A phenylalanine sits on one of the strands of our target, a DUF3221 domain-containing protein from Bacillales. Around it lie a histidine, a tyrosine and a valine, with acidic loops nearby. Here we compare variants of a nanobody directed at this surface. Every structure and effect described is predicted, and none rests on a binding measurement.

Target sequence: MIENKKSKGINKRKIALVGFILLSTVIFLYKYNVKTSYFGVIEVKDLKQVNKEYIVTVEGDFGEKKSVFNQDDYLQIVEDEETREGNITEIWNRLSENKSFHVLLNSYDNRNQFKLEKVYID

Starting nanobody: EVQLLESGGGEVQPGGSLRLSCAASGFDISDYYMHWYRQAPGKQREWVSTILTRGEIIYAESVKGRFTISRDNAKNTLYLQMSSLRAEDTAVYYCARTNERSPKDIVWGQGTLVTVKP

Residues are numbered sequentially along each chain, not by an antibody scheme. At the start, the nanobody's His35, Trp47, Thr50, Leu52 and Ile58 gather around target Phe39, while CDR3 lies by target His102. Each candidate is made from the working design, the best so far, and compared with it.

## Candidate 1: T98S

Does a methyl group in CDR3 matter?

Prediction: T98S leaves predicted binding about unchanged and is not kept. Serine preserves threonine's hydrogen bond to target His102 and also rests against that residue, while binder Ile106 picks up contact with target Val41.

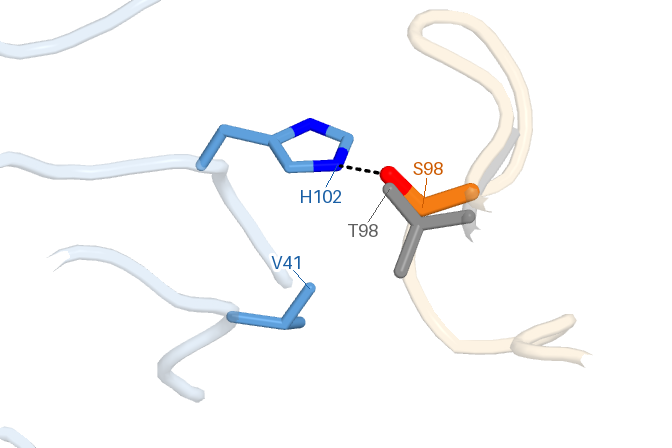
T98S, with the old side chain in gray, the new one in orange, and target Val41 and His102 in blue. The close-ups each come from a single predicted structure, whose polar contacts are dashed; the description keeps to bonds found in a majority of the models.

## Candidate 2: T53H

What if a CDR2 threonine becomes histidine?

Prediction: With T53H, predicted affinity is about the same. Both side chains hydrogen-bond to target Glu81, and the ring's extra packing there brings no evident benefit. Thr53 stays.

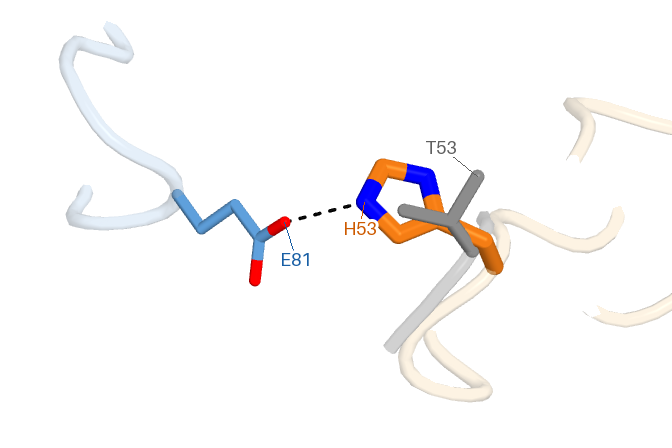
T53H beside target Glu81.

## Candidate 3: L52Y

How does tyrosine fare in place of CDR2's leucine?

Prediction: L52Y is expected to give a much weaker binder and is set aside. Leu52 nestles against target Phe39 and Tyr120. The variant cannot be placed reliably on the target, so crowding by the larger, more polar side chain is only a possible explanation.

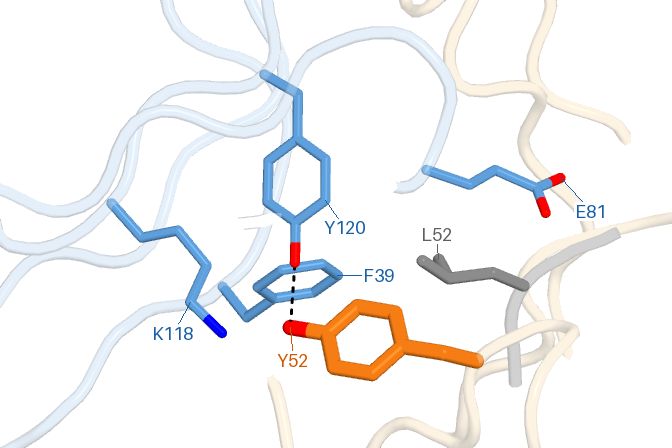
L52Y with target Phe39, Glu81, Lys118 and Tyr120.

## Candidate 4: I58F

What does an aromatic ring do further along CDR2?

Prediction: Computed binding goes up with I58F. Isoleucine touches target Phe39, whereas phenylalanine also reaches target Leu104, probably covering more of this hydrophobic patch. I58F joins the working design.

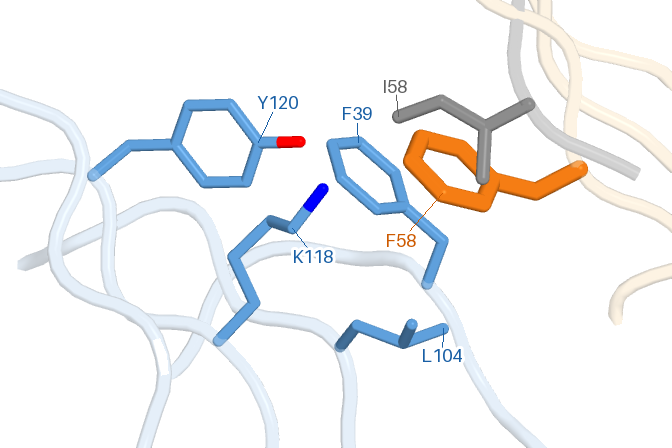
I58F with target Phe39, Leu104, Lys118 and Tyr120.

## Candidate 5: I106W

Does a bulkier side chain in CDR3 make a difference?

Prediction: I106W leaves the modelled interaction about as strong as before. Isoleucine has no consistent partner, while tryptophan lies against target Gly40 and Val41. The added contact brings no clear gain, and the mutation is not adopted here.

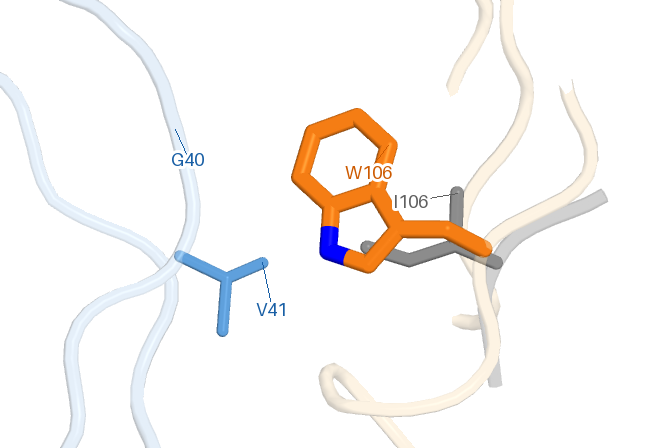
I106W beside target Gly40 and Val41.

## Candidate 6: E56W

What happens when CDR2 trades a charge for a large ring?

Prediction: Predicted affinity is far lower with E56W, so Glu56 stays. The glutamate forms a salt bridge with target Lys118, which tryptophan cannot do. That loss or the added bulk may be responsible, but the variant's binding geometry is too uncertain to tell.

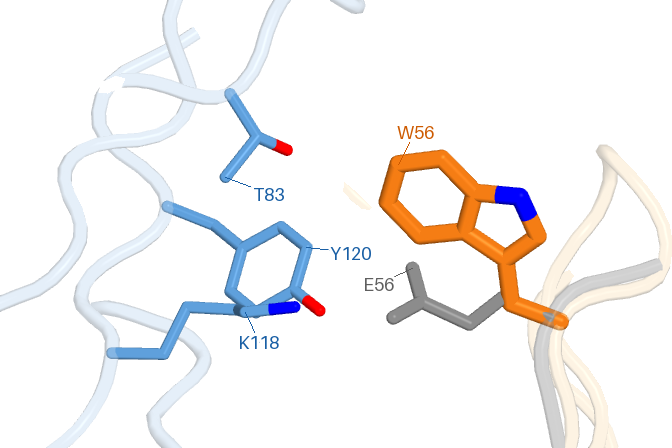
E56W laid onto the earlier design's pose, with target Thr83, Lys118 and Tyr120.

## Candidate 7: E100Q

What if a CDR3 glutamate becomes its neutral amide?

Prediction: E100Q improves predicted binding and is carried forward. In the working design, binder Glu100 sits near target Asp122, another negative charge. Glutamine only grazes target Glu81, His102 and Asp122, and binder Trp47 loses contact with target Ser37. The gain therefore seems to come from relieving repulsion.

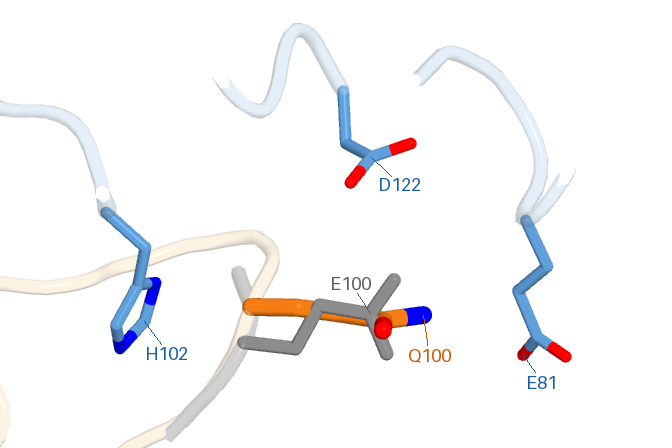
E100Q among target Glu81, His102 and Asp122.

## Candidate 8: L52N + N99S

How do small polar replacements in CDR2 and CDR3 combine?

Prediction: The modelled interaction gets much weaker with L52N + N99S, and neither is kept. Asn52 loses target Phe39 and only skims target Tyr120, while binder position 99 brushes target His102 before and after. Binder Glu56 gains a hydrogen bond to Tyr120, but binder Arg54 loses its salt bridge to target Glu81. The lost leucine packing is a plausible cause, though neither mutation is tested alone.

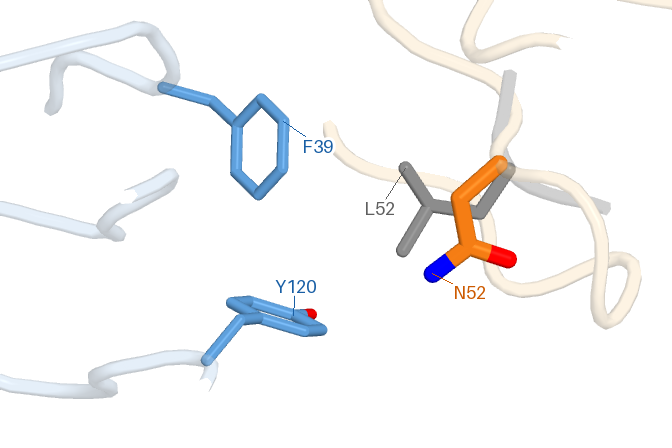
L52N with target Phe39 and Tyr120.

## Candidate 9: T98S

How does serine behave now that the binder carries Phe58 and Gln100?

Prediction: This time T98S reduces predicted binding, and Thr98 stays. Serine again keeps the hydrogen bond to target His102 and adds packing there, and binder Trp47 regains target Ser37. These contacts do not explain the decline.

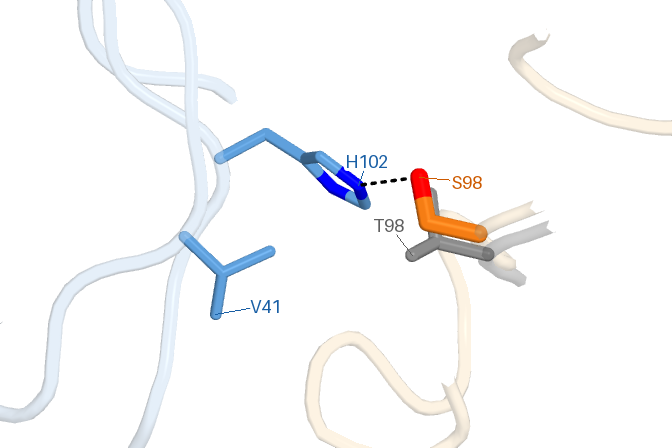
T98S beside target Val41 and His102.

## Candidate 10: R54G + T98S

What if that serine comes with a glycine in CDR2?

Prediction: Computed binding goes down with R54G + T98S, and the pair is dropped. Glycine gives up arginine's packing and salt bridge with target Glu81, while Ser98 retains the hydrogen bond to target His102. T98S alone has a similar effect, so the cost of losing the arginine is unclear.

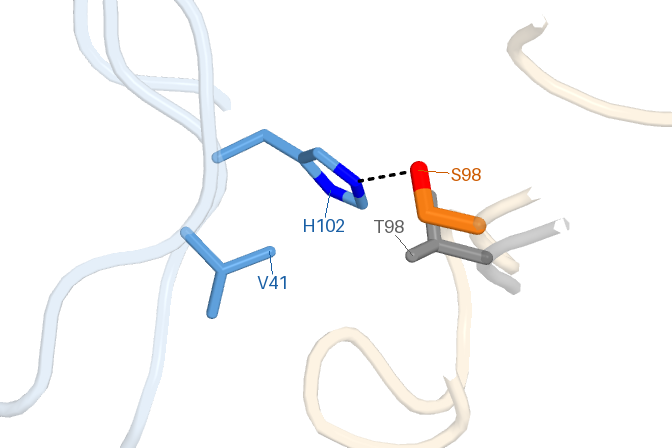
The T98S mutation with target Val41 and His102.

## Candidate 11: F58A + T98S

And if the serine is paired with alanine at position 58?

Prediction: F58A + T98S is expected to be a much weaker binder and is not kept. Alanine reaches neither target Phe39 nor Leu104. Ser98 still bonds to target His102, and binder Trp47 gains target Ser37. The drop exceeds that of T98S alone, suggesting that the missing ring adds to it.

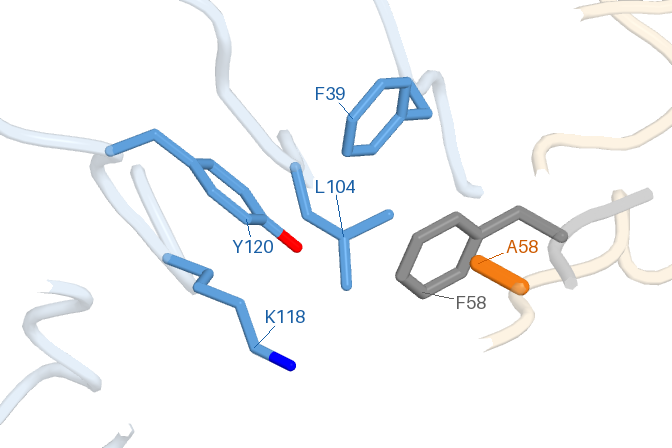
F58A with target Phe39, Leu104, Lys118 and Tyr120.

## Candidate 12: L52Q

What does glutamine do in the CDR2 leucine's place?

Prediction: Predicted affinity is lower with L52Q, so Leu52 remains. Glutamine touches target Tyr120 and adds a hydrogen bond to it, but lets go of target Phe39. The polar bond apparently does not repay the lost hydrophobic contact.

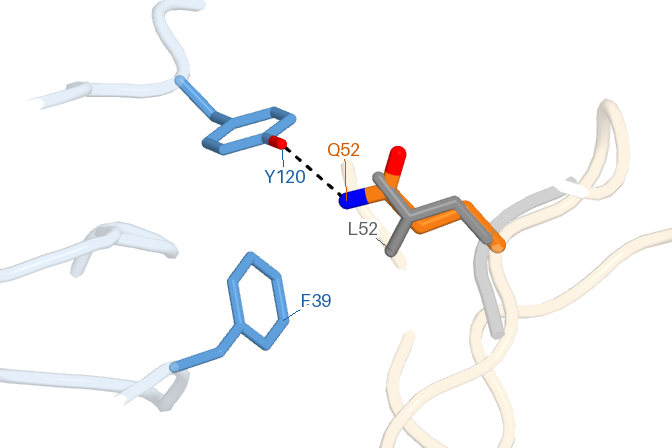
L52Q beside target Phe39 and Tyr120.

## Candidate 13: Q100R + I106W

What comes of putting a positive charge and a large ring into CDR3?

Prediction: The modelled interaction gets stronger with Q100R + I106W, and both enter the working design. Where glutamine made only glancing contact, Arg100 lies against target Glu81 and forms a salt bridge with target Asp122. Trp106 adds contact with target Val41, although binder Lys104 loses its salt bridge to target Glu43. Since I106W made little difference earlier, charge pairing is the likelier explanation, but neither mutation is isolated in this background.

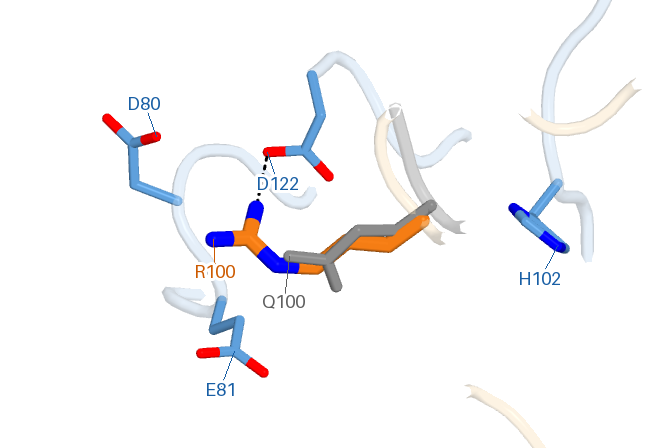
Q100R among target Asp80, Glu81, His102 and Asp122.

## Candidate 14: P103L

What if CDR3's proline becomes leucine?

Prediction: P103L sharply reduces predicted binding, and proline stays. It fits against target Val41, Ser100, Phe101 and His102, of which leucine misses Val41. Binder His35 also loses target Phe39, and binder Lys104 loses its packing on target Ser100. Such scattered losses suggest that proline's rigid ring shapes the loop and helps seat the nanobody.

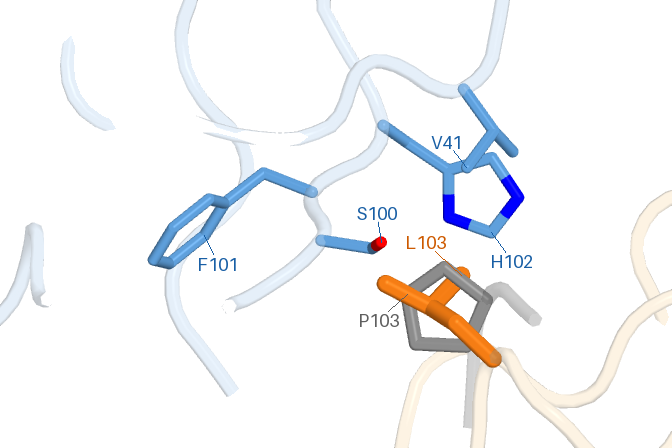
P103L with target Val41, Ser100, Phe101 and His102.

## Candidate 15: F58A

What does alanine at this CDR2 position do by itself?

Prediction: Computed binding goes down with F58A, which is set aside. The ring's contacts with target Phe39 and Leu104 disappear. Binder Trp47 and Thr98 gain packing against target Ser37 and His102 respectively, apparently too little to compensate.

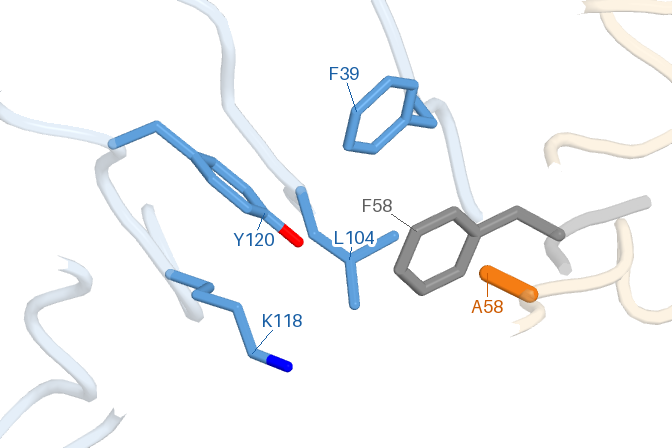
F58A near target Phe39, Leu104, Lys118 and Tyr120.

## Candidate 16: R54G + T98P

How does glycine in CDR2 combine with proline in CDR3?

Prediction: Predicted affinity is much lower for R54G + T98P, and neither is retained. Glycine cannot make Arg54's salt bridge to target Glu81, and proline lacks the hydrogen-bond donors of Thr98, the partner of target His102. Both could also alter loop shape, but with no trustworthy structure for the complex, the cause remains open.

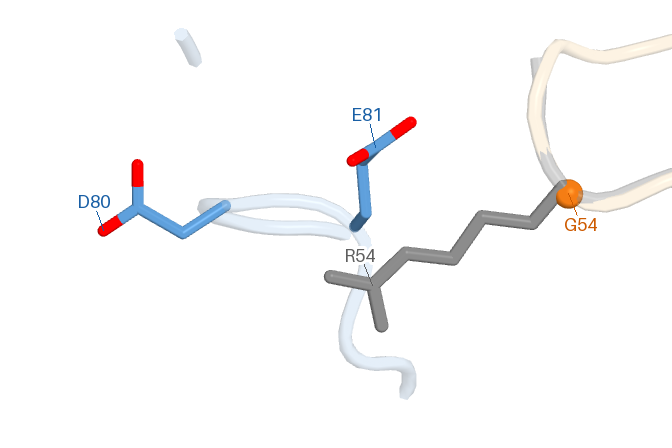
R54G laid onto the earlier design's pose, with target Asp80 and Glu81.

## Candidate 17: Y33L + T98S

What if a CDR1 tyrosine becomes leucine alongside the CDR3 serine?

Prediction: Y33L + T98S makes the modelled interaction far weaker and is dropped. Leu33 still touches target Phe39 and His102, and Ser98 still bonds to His102. Binder Leu52 loses Phe39, while binder Tyr37 gains a hydrogen bond to Phe39's backbone and binder Trp47 meets target Ser37. Rearranged packing around Phe39 may be the reason, though the two mutations' shares are unknown.

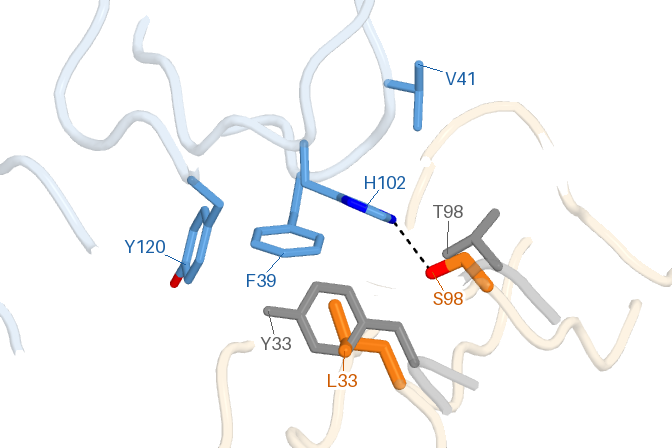
Y33L + T98S with target Phe39, Val41, His102 and Tyr120.

## Candidate 18: F58L

How does leucine compare with CDR2's phenylalanine?

Prediction: F58L is expected to give a weaker binder, so Phe58 stays. Like the original isoleucine, leucine touches target Phe39 but falls short of target Leu104. Binder Tyr33 also loses Phe39, while binder Thr98 gains packing on target His102. Reach appears to matter here as well as hydrophobicity.

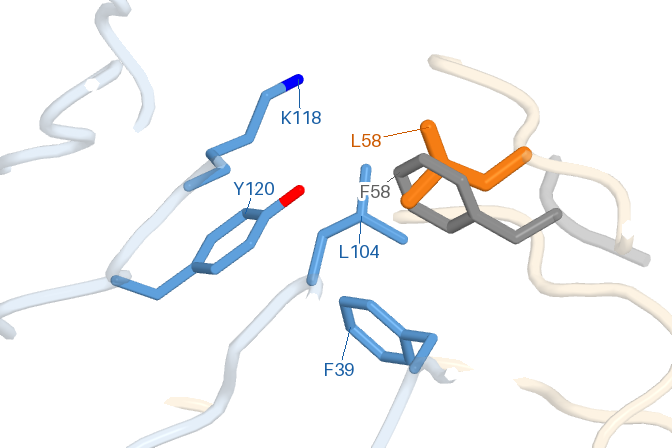
F58L with target Phe39, Leu104, Lys118 and Tyr120.

## Candidate 19: T53R + T98S

What does another CDR2 arginine do when paired with the serine?

Prediction: Predicted binding is greatly reduced by T53R + T98S, and the pair is not kept. The original threonines hydrogen-bond to target Glu81 and His102 respectively. Arginine's charge complements Glu81, but its length may not fit. That is tentative, since the variant has no dependable placement and T53R is never tried alone.

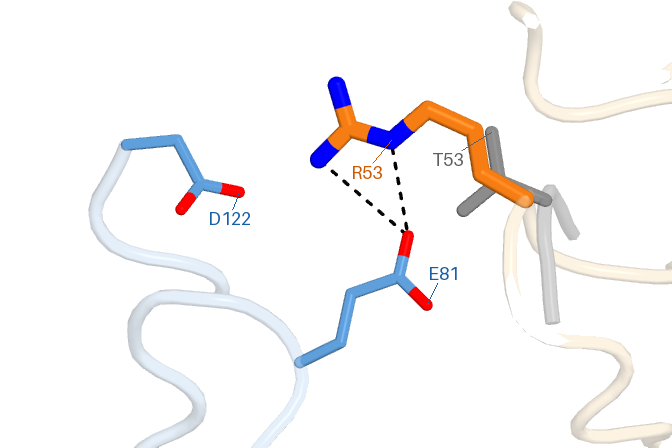
T53R near target Glu81 and Asp122.

## The final design

The best design overall is candidate 13, which differs from the start by I58F + E100R + I106W. It is expected to be a much stronger binder than the starting nanobody, and its interface is predicted with confidence.

Final sequence: EVQLLESGGGEVQPGGSLRLSCAASGFDISDYYMHWYRQAPGKQREWVSTILTRGEIFYAESVKGRFTISRDNAKNTLYLQMSSLRAEDTAVYYCARTNRRSPKDWVWGQGTLVTVKP

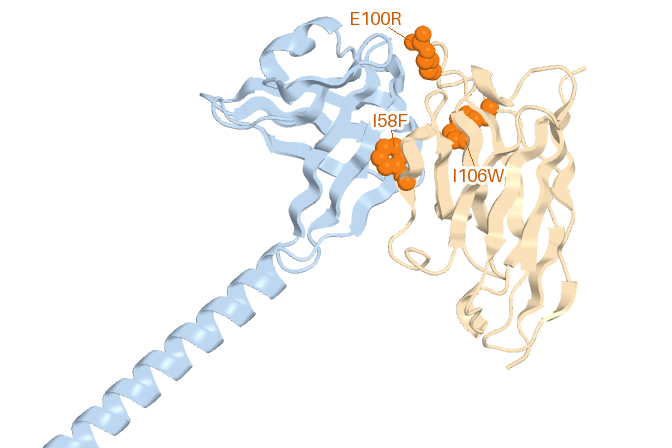
The whole final complex, with the target in pale blue, the binder in pale orange and the side chains of I58F + E100R + I106W as orange spheres.

## What this target wants

The predictions favor a close hydrophobic fit around target Phe39, supplied by binder Tyr33, His35, Trp47, Thr50, Leu52 and Phe58. Position 58 does best with an aromatic ring that also reaches target Leu104. Position 52 prefers leucine, which spans target Phe39 and Tyr120.

Along the neighboring strand, they favor keeping binder Pro103 against target Ser100, Phe101 and His102, with binder Thr98 hydrogen-bonded to the histidine. Binder Trp106 is accommodated at target Val41, though it shows no benefit by itself.

Around these contacts, the favored side chains complement the target's charges. Binder position 100 fares better neutral than acidic, and the best design has arginine there, paired with target Asp122. Binder Thr53 and Arg54 meet target Glu81, and binder Glu56 pairs with target Lys118.

On the binder, the predictions argue against an acid at 100, smaller side chains at 58, tyrosine or polar amides at 52, tryptophan at 56 and leucine at 103. Serine at 98 is neutral at best, even though it keeps the hydrogen bond.